User: The target is the UPF0215 protein EYP68_07430 from a Thermoproteota archaeon, possibly a single domain of it. Where does this 93-residue minibinder sit?

Target: MKEYIRLLAIDDSPFRRNYDENTFLVGLTFRGMILERADKVAITVDGEDAQRGIMRLYELGGREANLILLHGTTFGGFNIVNITALWRQTKVPIAAFLEKPPRGDVVLRALDRLFPRKIHVFLSNPGYEEFNTPKGTLYCAHVGISGNEVQELISKYSIESKLPEPIRMAHIIAGLLGRE

Starting binder: DLAEELFDIFDEYGDEYAEELAEFIIDFLKDNGFEEELEGFLDAAKENVESAFNYLIYMAIFGDDENDEMVEQLLDALEDYFDRNGGRRRRRR

Computed backbone of the complex, before any changes:
Amino acid sequence: MKEYIRLLAIDDSPFRRNYDENTFLVGLTFRGMILERADKVAITVDGEDAQRGIMRLYELGGREANLILLHGTTFGGFNIVNITALWRQTKVPIAAFLEKPPRGDVVLRALDRLFPRKIHVFLSNPGYEEFNTPKGTLYCAHVGISGNEVQELISKYSIESKLPEPIRMAHIIAGLLGRE
Amino acid sequence: DLAEELFDIFDEYGDEYAEELAEFIIDFLKDNGFEEELEGFLDAAKENVESAFNYLIYMAIFGDDENDEMVEQLLDALEDYFDRNGGRRRRRR
């Protein structure tokens, strides 16, 4: 058993597209299941700064994370992260999770209408692989970590839902920030 | 896919029947208590009706489970509306 894997789990806060120019990324730093710190950084709704925001959260956690867990690859709407680029920059494996089947075709159709220059960034990400959990199918795009290692992560850290607990907790905390 | 269904409706009816479709959506949002969504739709509509339709597409893509439930209810209401007004049905491709 890996006694103390260090995890950084990240999700974005809810926002109102027509009103909010910014939203937050929330980063939770874990030692195993123990939450050690919570941080937030602002990112631009439909902007291009989500990767910098993730890097800032990684830095605030002391650059000690051995694995970065993301809730998808789109943050604050169409602020899209290239997880391969993030992996190259951090040297830390990246796993991005979705609870529902990826909607790649729909997202591409929306990007073509709204932000066509971002299509290349979206297509640069690896595809999502399916993983079975006792609570249903979970989807993960990953780099720097194998499918077998992702399955081990899921088996150990997915407790209350299909999502690994660090991501589930990040989602809860990010939701709080959206409410004020 | 809810967002794809919205795209299909807006592509088919959003040009010729844009104002009628927008009025139906406004009434639907108001009648079912979707106040935040109504406000967002109306604000986007200040620019033009297409922006208001895109607001709903955006919501179907990025929204939470409550947004998905609203979109699903809207799609059901739109299907019933178009069936009554032309006998037209949503078609499988």

Model: It lies against a helical stretch of the target, from V106 to L114, and loops carrying R17, N18, Y19, D46, G77, F78 and R103. All structures and binding changes here are a model's predictions, not measurements. Each round is compared with the reference, the best design so far.

User: Round 1 is F62->L, in the binder's helix 4. The phenylalanine rests against target T74, G77 and F78. What happens?

Model: Predicted binding is improved, and this becomes the reference. Leucine keeps only G77, but binder D1 gains a salt bridge to target R103, Y55 reaches target N18, and Y58 reaches target L114. The smaller side chain may let the binder settle closer.

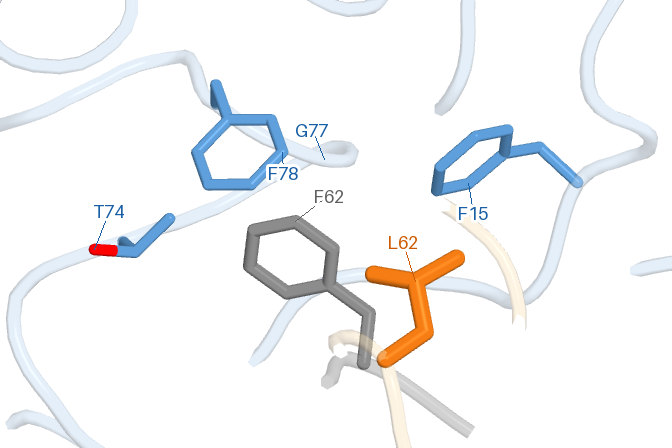
F62->L beside target T74, G77 and F78, with the old side chain gray, the new one orange and target residues blue. In every panel, a dashed line is a polar contact in that particular model; only those that persist from model to model count as bonds in the text.

User: Round 2 is F10->L/E39->K/Y55->R/A60->P. Binder Y55 contacts target N18, while F10, E39 and A60 only graze target R113, Y19 and R103, respectively.

Model: This underperforms badly in silico, and the model cannot place the binder reliably. Proline may disrupt helix 4, and arginine may be repelled by target R17, but no single mutation can be blamed.

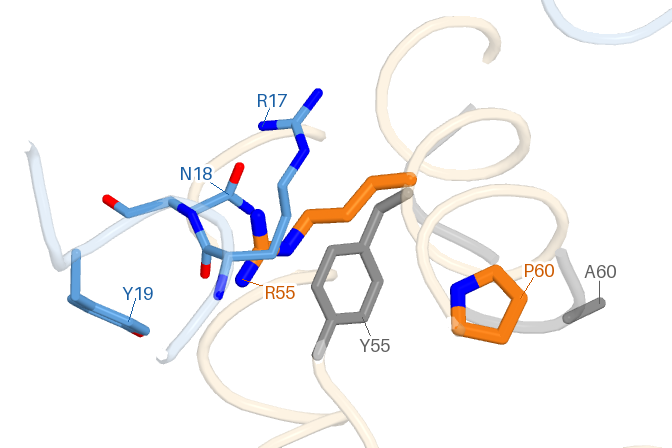
Y55->R and A60->P, laid onto the earlier design's pose, with target R17, N18 and Y19.

User: Round 3 takes E39->K alone, in helix 3, where the glutamate brushes target Y19.

Model: Predicted binding is essentially unchanged, so the reference stays. Lysine lies against Y19, while binder Y55 loses target N18. Either charge seems tolerated, which suggests that round 2's loss involves its other mutations.

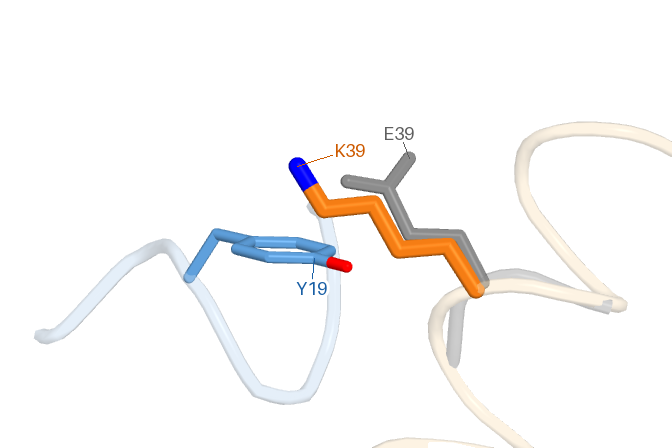
E39->K next to target Y19.

User: Round 4 is Y58->H, in helix 4. The tyrosine nestles among target R17, D46, F78 and L114, and hydrogen-bonds to D46.

Model: By the model, this is far less likely to bind, and no dependable complex emerges. Histidine is shorter and more polar, so it probably cannot both fill the space and reach D46.

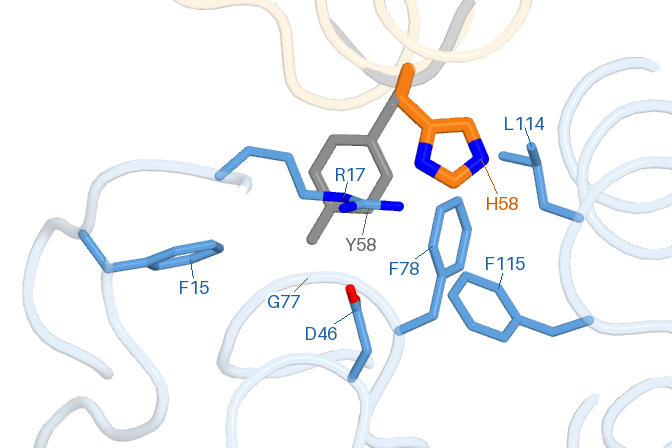
Y58->H, laid onto the earlier design's pose, among target R17, D46, F78 and L114.

User: Round 5 replaces the same tyrosine with a larger ring, Y58->W.

Model: Predicted binding is again sharply reduced, with the binder's position uncertain. Tryptophan is broader and lacks the hydroxyl, so shape and hydrogen bonding seem to matter beyond aromatic character.

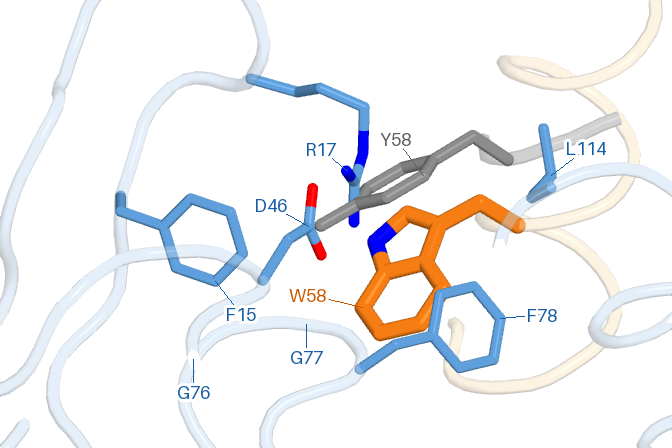
Y58->W among target R17, D46, F78 and L114.

User: Round 6 is F7->E, in helix 1. The phenylalanine lies across target R109, A110 and R113.

Model: It is computed to be very unfavorable and yields no trustworthy placement. Glutamate might seem to suit the arginines, but the ring probably covers their nonpolar stems and A110, a poor place to bury a charge.

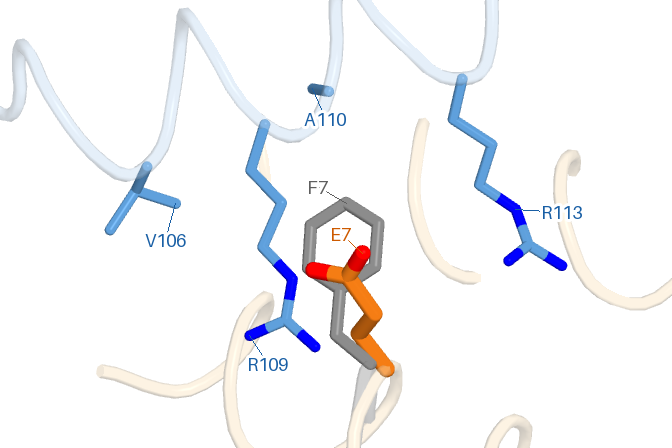
F7->E, laid onto the earlier design's pose, facing target R109, A110 and R113.

User: Round 7 swaps that phenylalanine for something small and neutral, F7->S.

Model: This is expected to hurt greatly too, and the complex is again unresolved. Serine has no charge, so the shared problem is likely the loss of hydrophobic bulk.

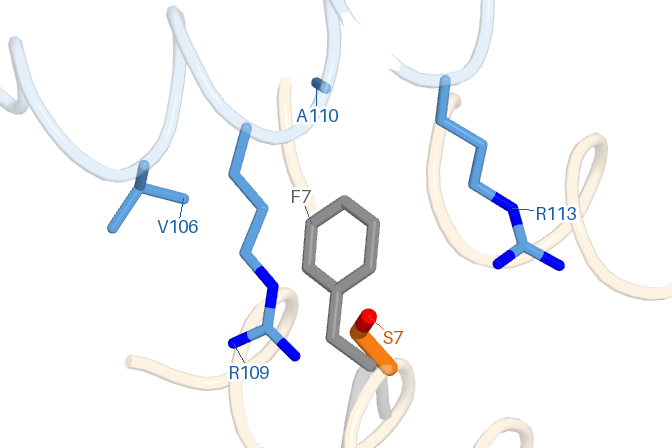
F7->S, laid onto the earlier design's pose, facing target R109, A110 and R113.

User: Round 8 is D1->H/A3->W/E4->D/F7->M. Binder D1 pairs with target R103 and touches V106, A3 skims both, E4 pairs with target R109, and F7 sits as before.

Model: The combination underperforms heavily in silico, without a credible docked structure. Disturbed salt bridges or crowding by tryptophan could be responsible, so methionine at position 7 cannot be judged separately.

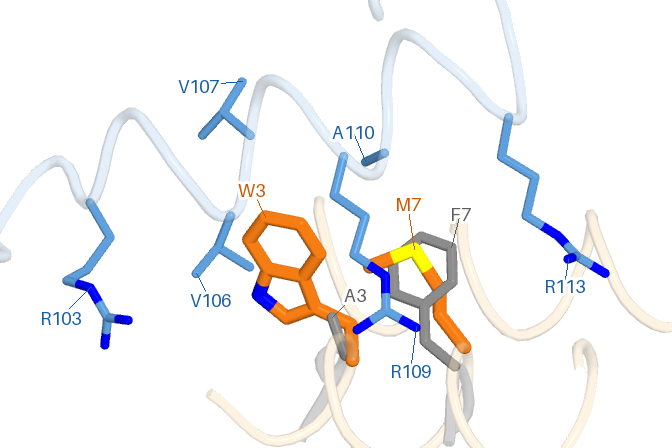
F7->M and A3->W near target R103, V106, R109 and R113.

User: Round 9 is F7->L, again replacing the ring over target R109, A110 and R113.

Model: Predicted binding is greatly improved, making this the reference. Leucine itself keeps only R109. However, binder E4 now meets target V106, I57 meets target A110, and N54 adds a hydrogen bond to the backbone of target R113. A compact hydrophobic side chain plausibly preserves nonpolar contact while letting helix 4 approach.

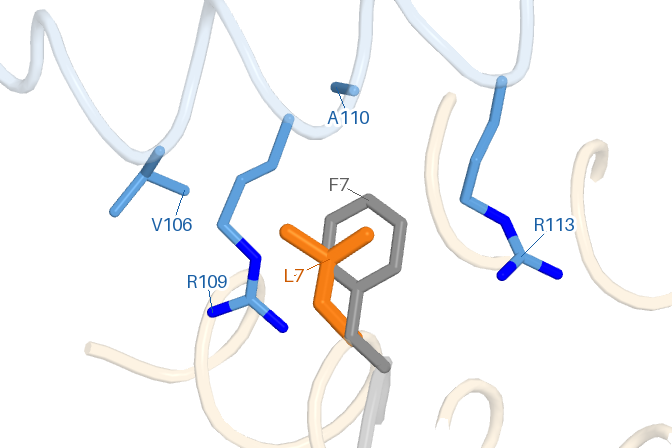
F7->L beside target V106, R109, A110 and R113.

User: Round 10 is E4->D/E36->L/E39->N/N54->F. Binder E4 touches target V106, E36 grazes target N18 and Y19, and E39 now hydrogen-bonds to Y19. N54 hydrogen-bonds to target R113 and leans on L114.

Model: The model finds this much less likely to bind and settles on no clear arrangement. Phenylalanine cannot make N54's side-chain hydrogen bonds, a plausible cause, though the other mutations may contribute.

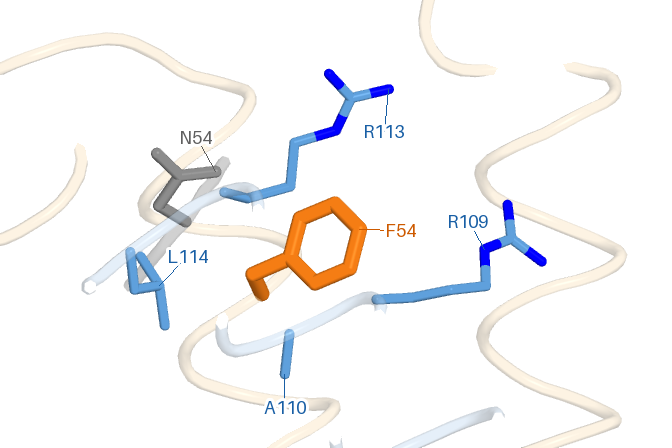
N54->F near target R113 and L114.

User: Round 11 is L7->N/D11->S/Y58->R/A60->R. Binder L7 contacts target R109, D11 forms salt bridges with R109 and R113, and A60 skims target R103. Y58 sits in its pocket, which now includes target F115.

Model: Predicted binding drops steeply, and the binder has no reliable placement. The mutations remove nonpolar contact and salt bridges while adding positive charge against an arginine-rich surface. Any of these could matter.

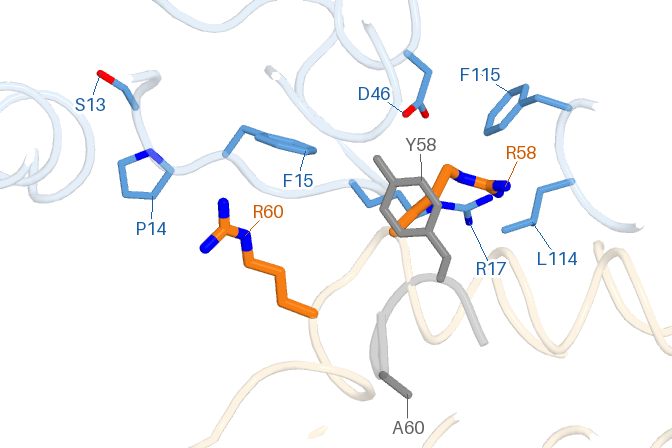
Y58->R and A60->R, laid onto the earlier design's pose, with target R17, D46, L114 and F115.

User: Round 12 is Y58->K alone, replacing the tyrosine that hydrogen-bonds to target D46.

Model: It is computed to be strongly unfavorable. Lysine does form a salt bridge with D46 and touches target R17, L114 and F115, but loses F78. Binder N54 also loses its bond to the backbone of target R113, and I57 leaves target A110. A charge pair apparently cannot replace the ring's fit.

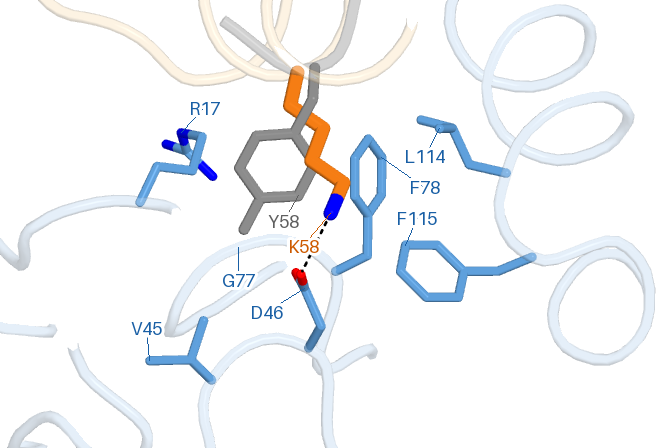
Y58->K among target R17, D46, F78, L114 and F115.

User: Round 13 is L2->D/E50->S/M59->E/I61->V. Binder L2 and M59 have no lasting target contact, and E50 brushes target R113. I61 rests on target F78 and A110, with a backbone hydrogen bond to R103.

Model: This outperforms the reference in silico and replaces it, with all four mutations carried forward. Binder E59 forms a salt bridge with target R17, and Y55 gains a backbone hydrogen bond to that arginine. V61 keeps isoleucine's contacts, while D2 and S50 remain peripheral. The new pairing may explain the gain, but no mutation is isolated.

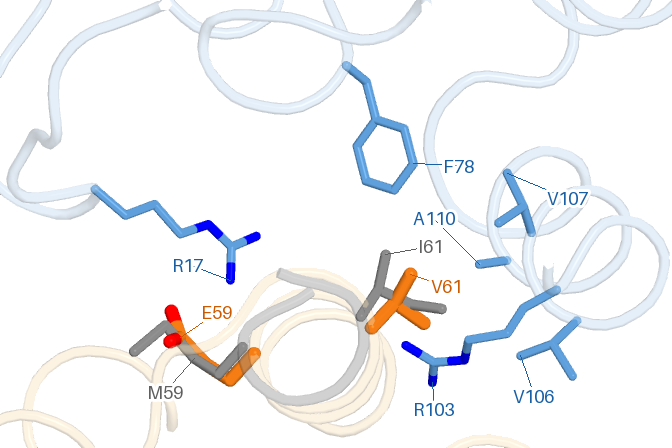
I61->V and M59->E with target R17, F78, R103 and A110.

User: Round 14 is E36->I/G40->S/Y55->D/I57->W. Binder E36 grazes target N18 and Y19, and G40 grazes N18. Y55 lies along target R17 and hydrogen-bonds to it and N18, while I57 touches target A110.

Model: The set is expected to hurt severely, and the predicted complex is unreliable. Tryptophan may be too bulky against A110, and aspartate gives up tyrosine's broad contact surface, though these effects cannot be separated.

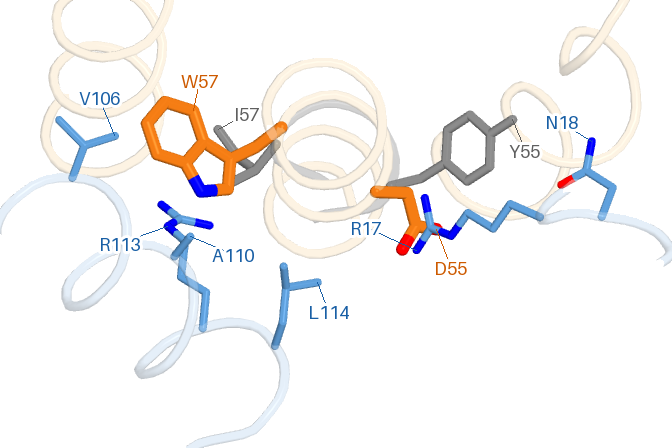
I57->W and Y55->D, laid onto the earlier design's pose, with target R17, N18 and A110.

User: Round 15 is E39->D/N54->D/Y58->F/L62->E. Binder E39, N54 and Y58 hydrogen-bond to target Y19, R113 and D46, respectively, and L62 covers target G77 and F78.

Model: Predicted binding is greatly reduced, with no well-defined complex. Phenylalanine lacks the hydroxyl for D46, aspartate at 54 cannot donate a hydrogen bond to the target's backbone, and glutamate at 62 puts charge on a nonpolar patch. Which matters most is unknown.

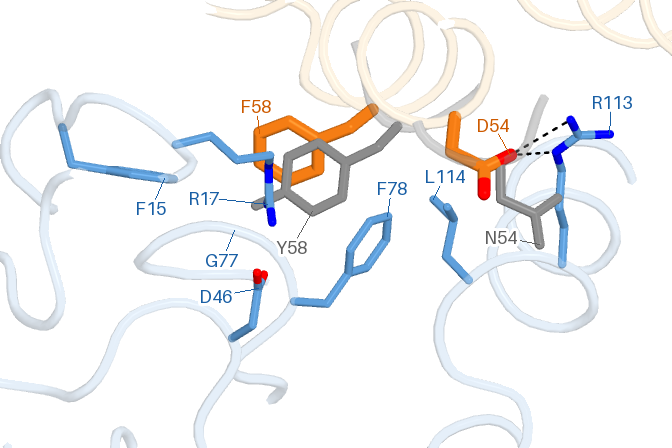
Y58->F and N54->D with target R17, D46, F78 and R113.

User: Round 16 is S50->Q, in helix 4, where the serine makes only glancing contact with target R113.

Model: Predicted binding stays about level, so serine is kept. Glutamine hydrogen-bonds to R113, but a bond at the interface's edge may do little more than replace one with water.

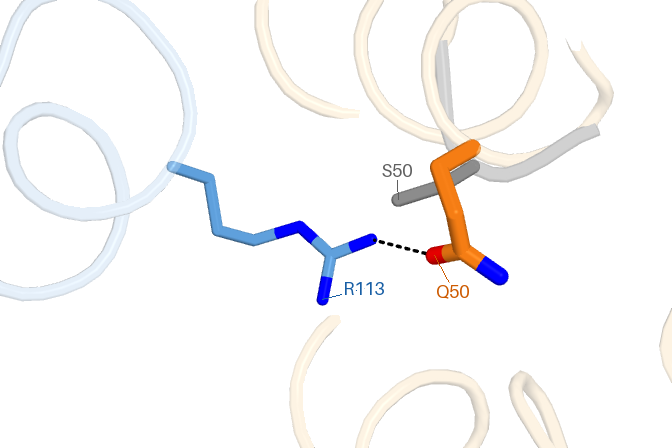
S50->Q next to target R113.

User: Which design comes out best overall?

Model: The round 13 design, carrying L2->D/F7->L/E50->S/M59->E/I61->V/F62->L. It far outperforms the start in silico, and its interface is predicted with confidence.

Final binder: DDAEELLDIFDEYGDEYAEELAEFIIDFLKDNGFEEELEGFLDAAKENVSSAFNYLIYEAVLGDDENDEMVEQLLDALEDYFDRNGGRRRRRR

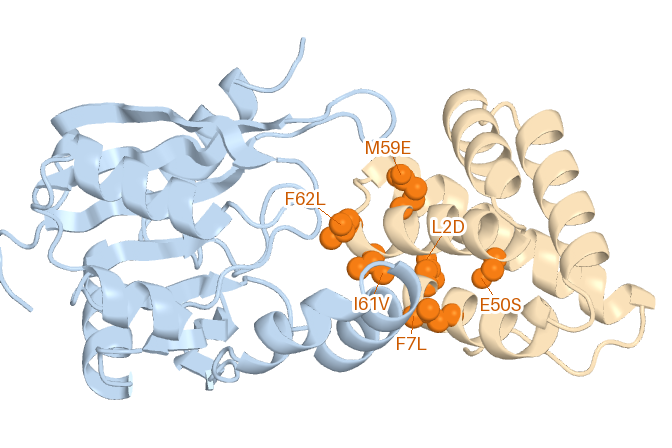
The whole final complex, with the target pale blue, the binder pale orange and side chains that differ from the start as orange spheres.

User: What does this target want from a binder?

Model: The predictions favor tyrosine at binder position 58, enclosed by target R17, F78, L114 and F115 and hydrogen-bonded to D46. Around it, they favor compact hydrophobic side chains: leucine at 7 against target R109, and leucine at 62 against target G77 and F78, each preferred to phenylalanine. Binder I57 and V61 complete this layer over target A110.

The best design also meets the target's arginines with acids: D1 with R103, D8 with R109, D11 with R109 and R113, and E59 with R17. Binder N54 hydrogen-bonds to target R113, and Y55 to target R17 and N18. The evidence for these is weaker, since none is changed alone. Positions 39 and 50 look more forgiving.

The predictions argue against polar or charged residues at position 7, and against histidine, tryptophan or lysine at 58. They also caution against adding a salt bridge at the expense of close packing.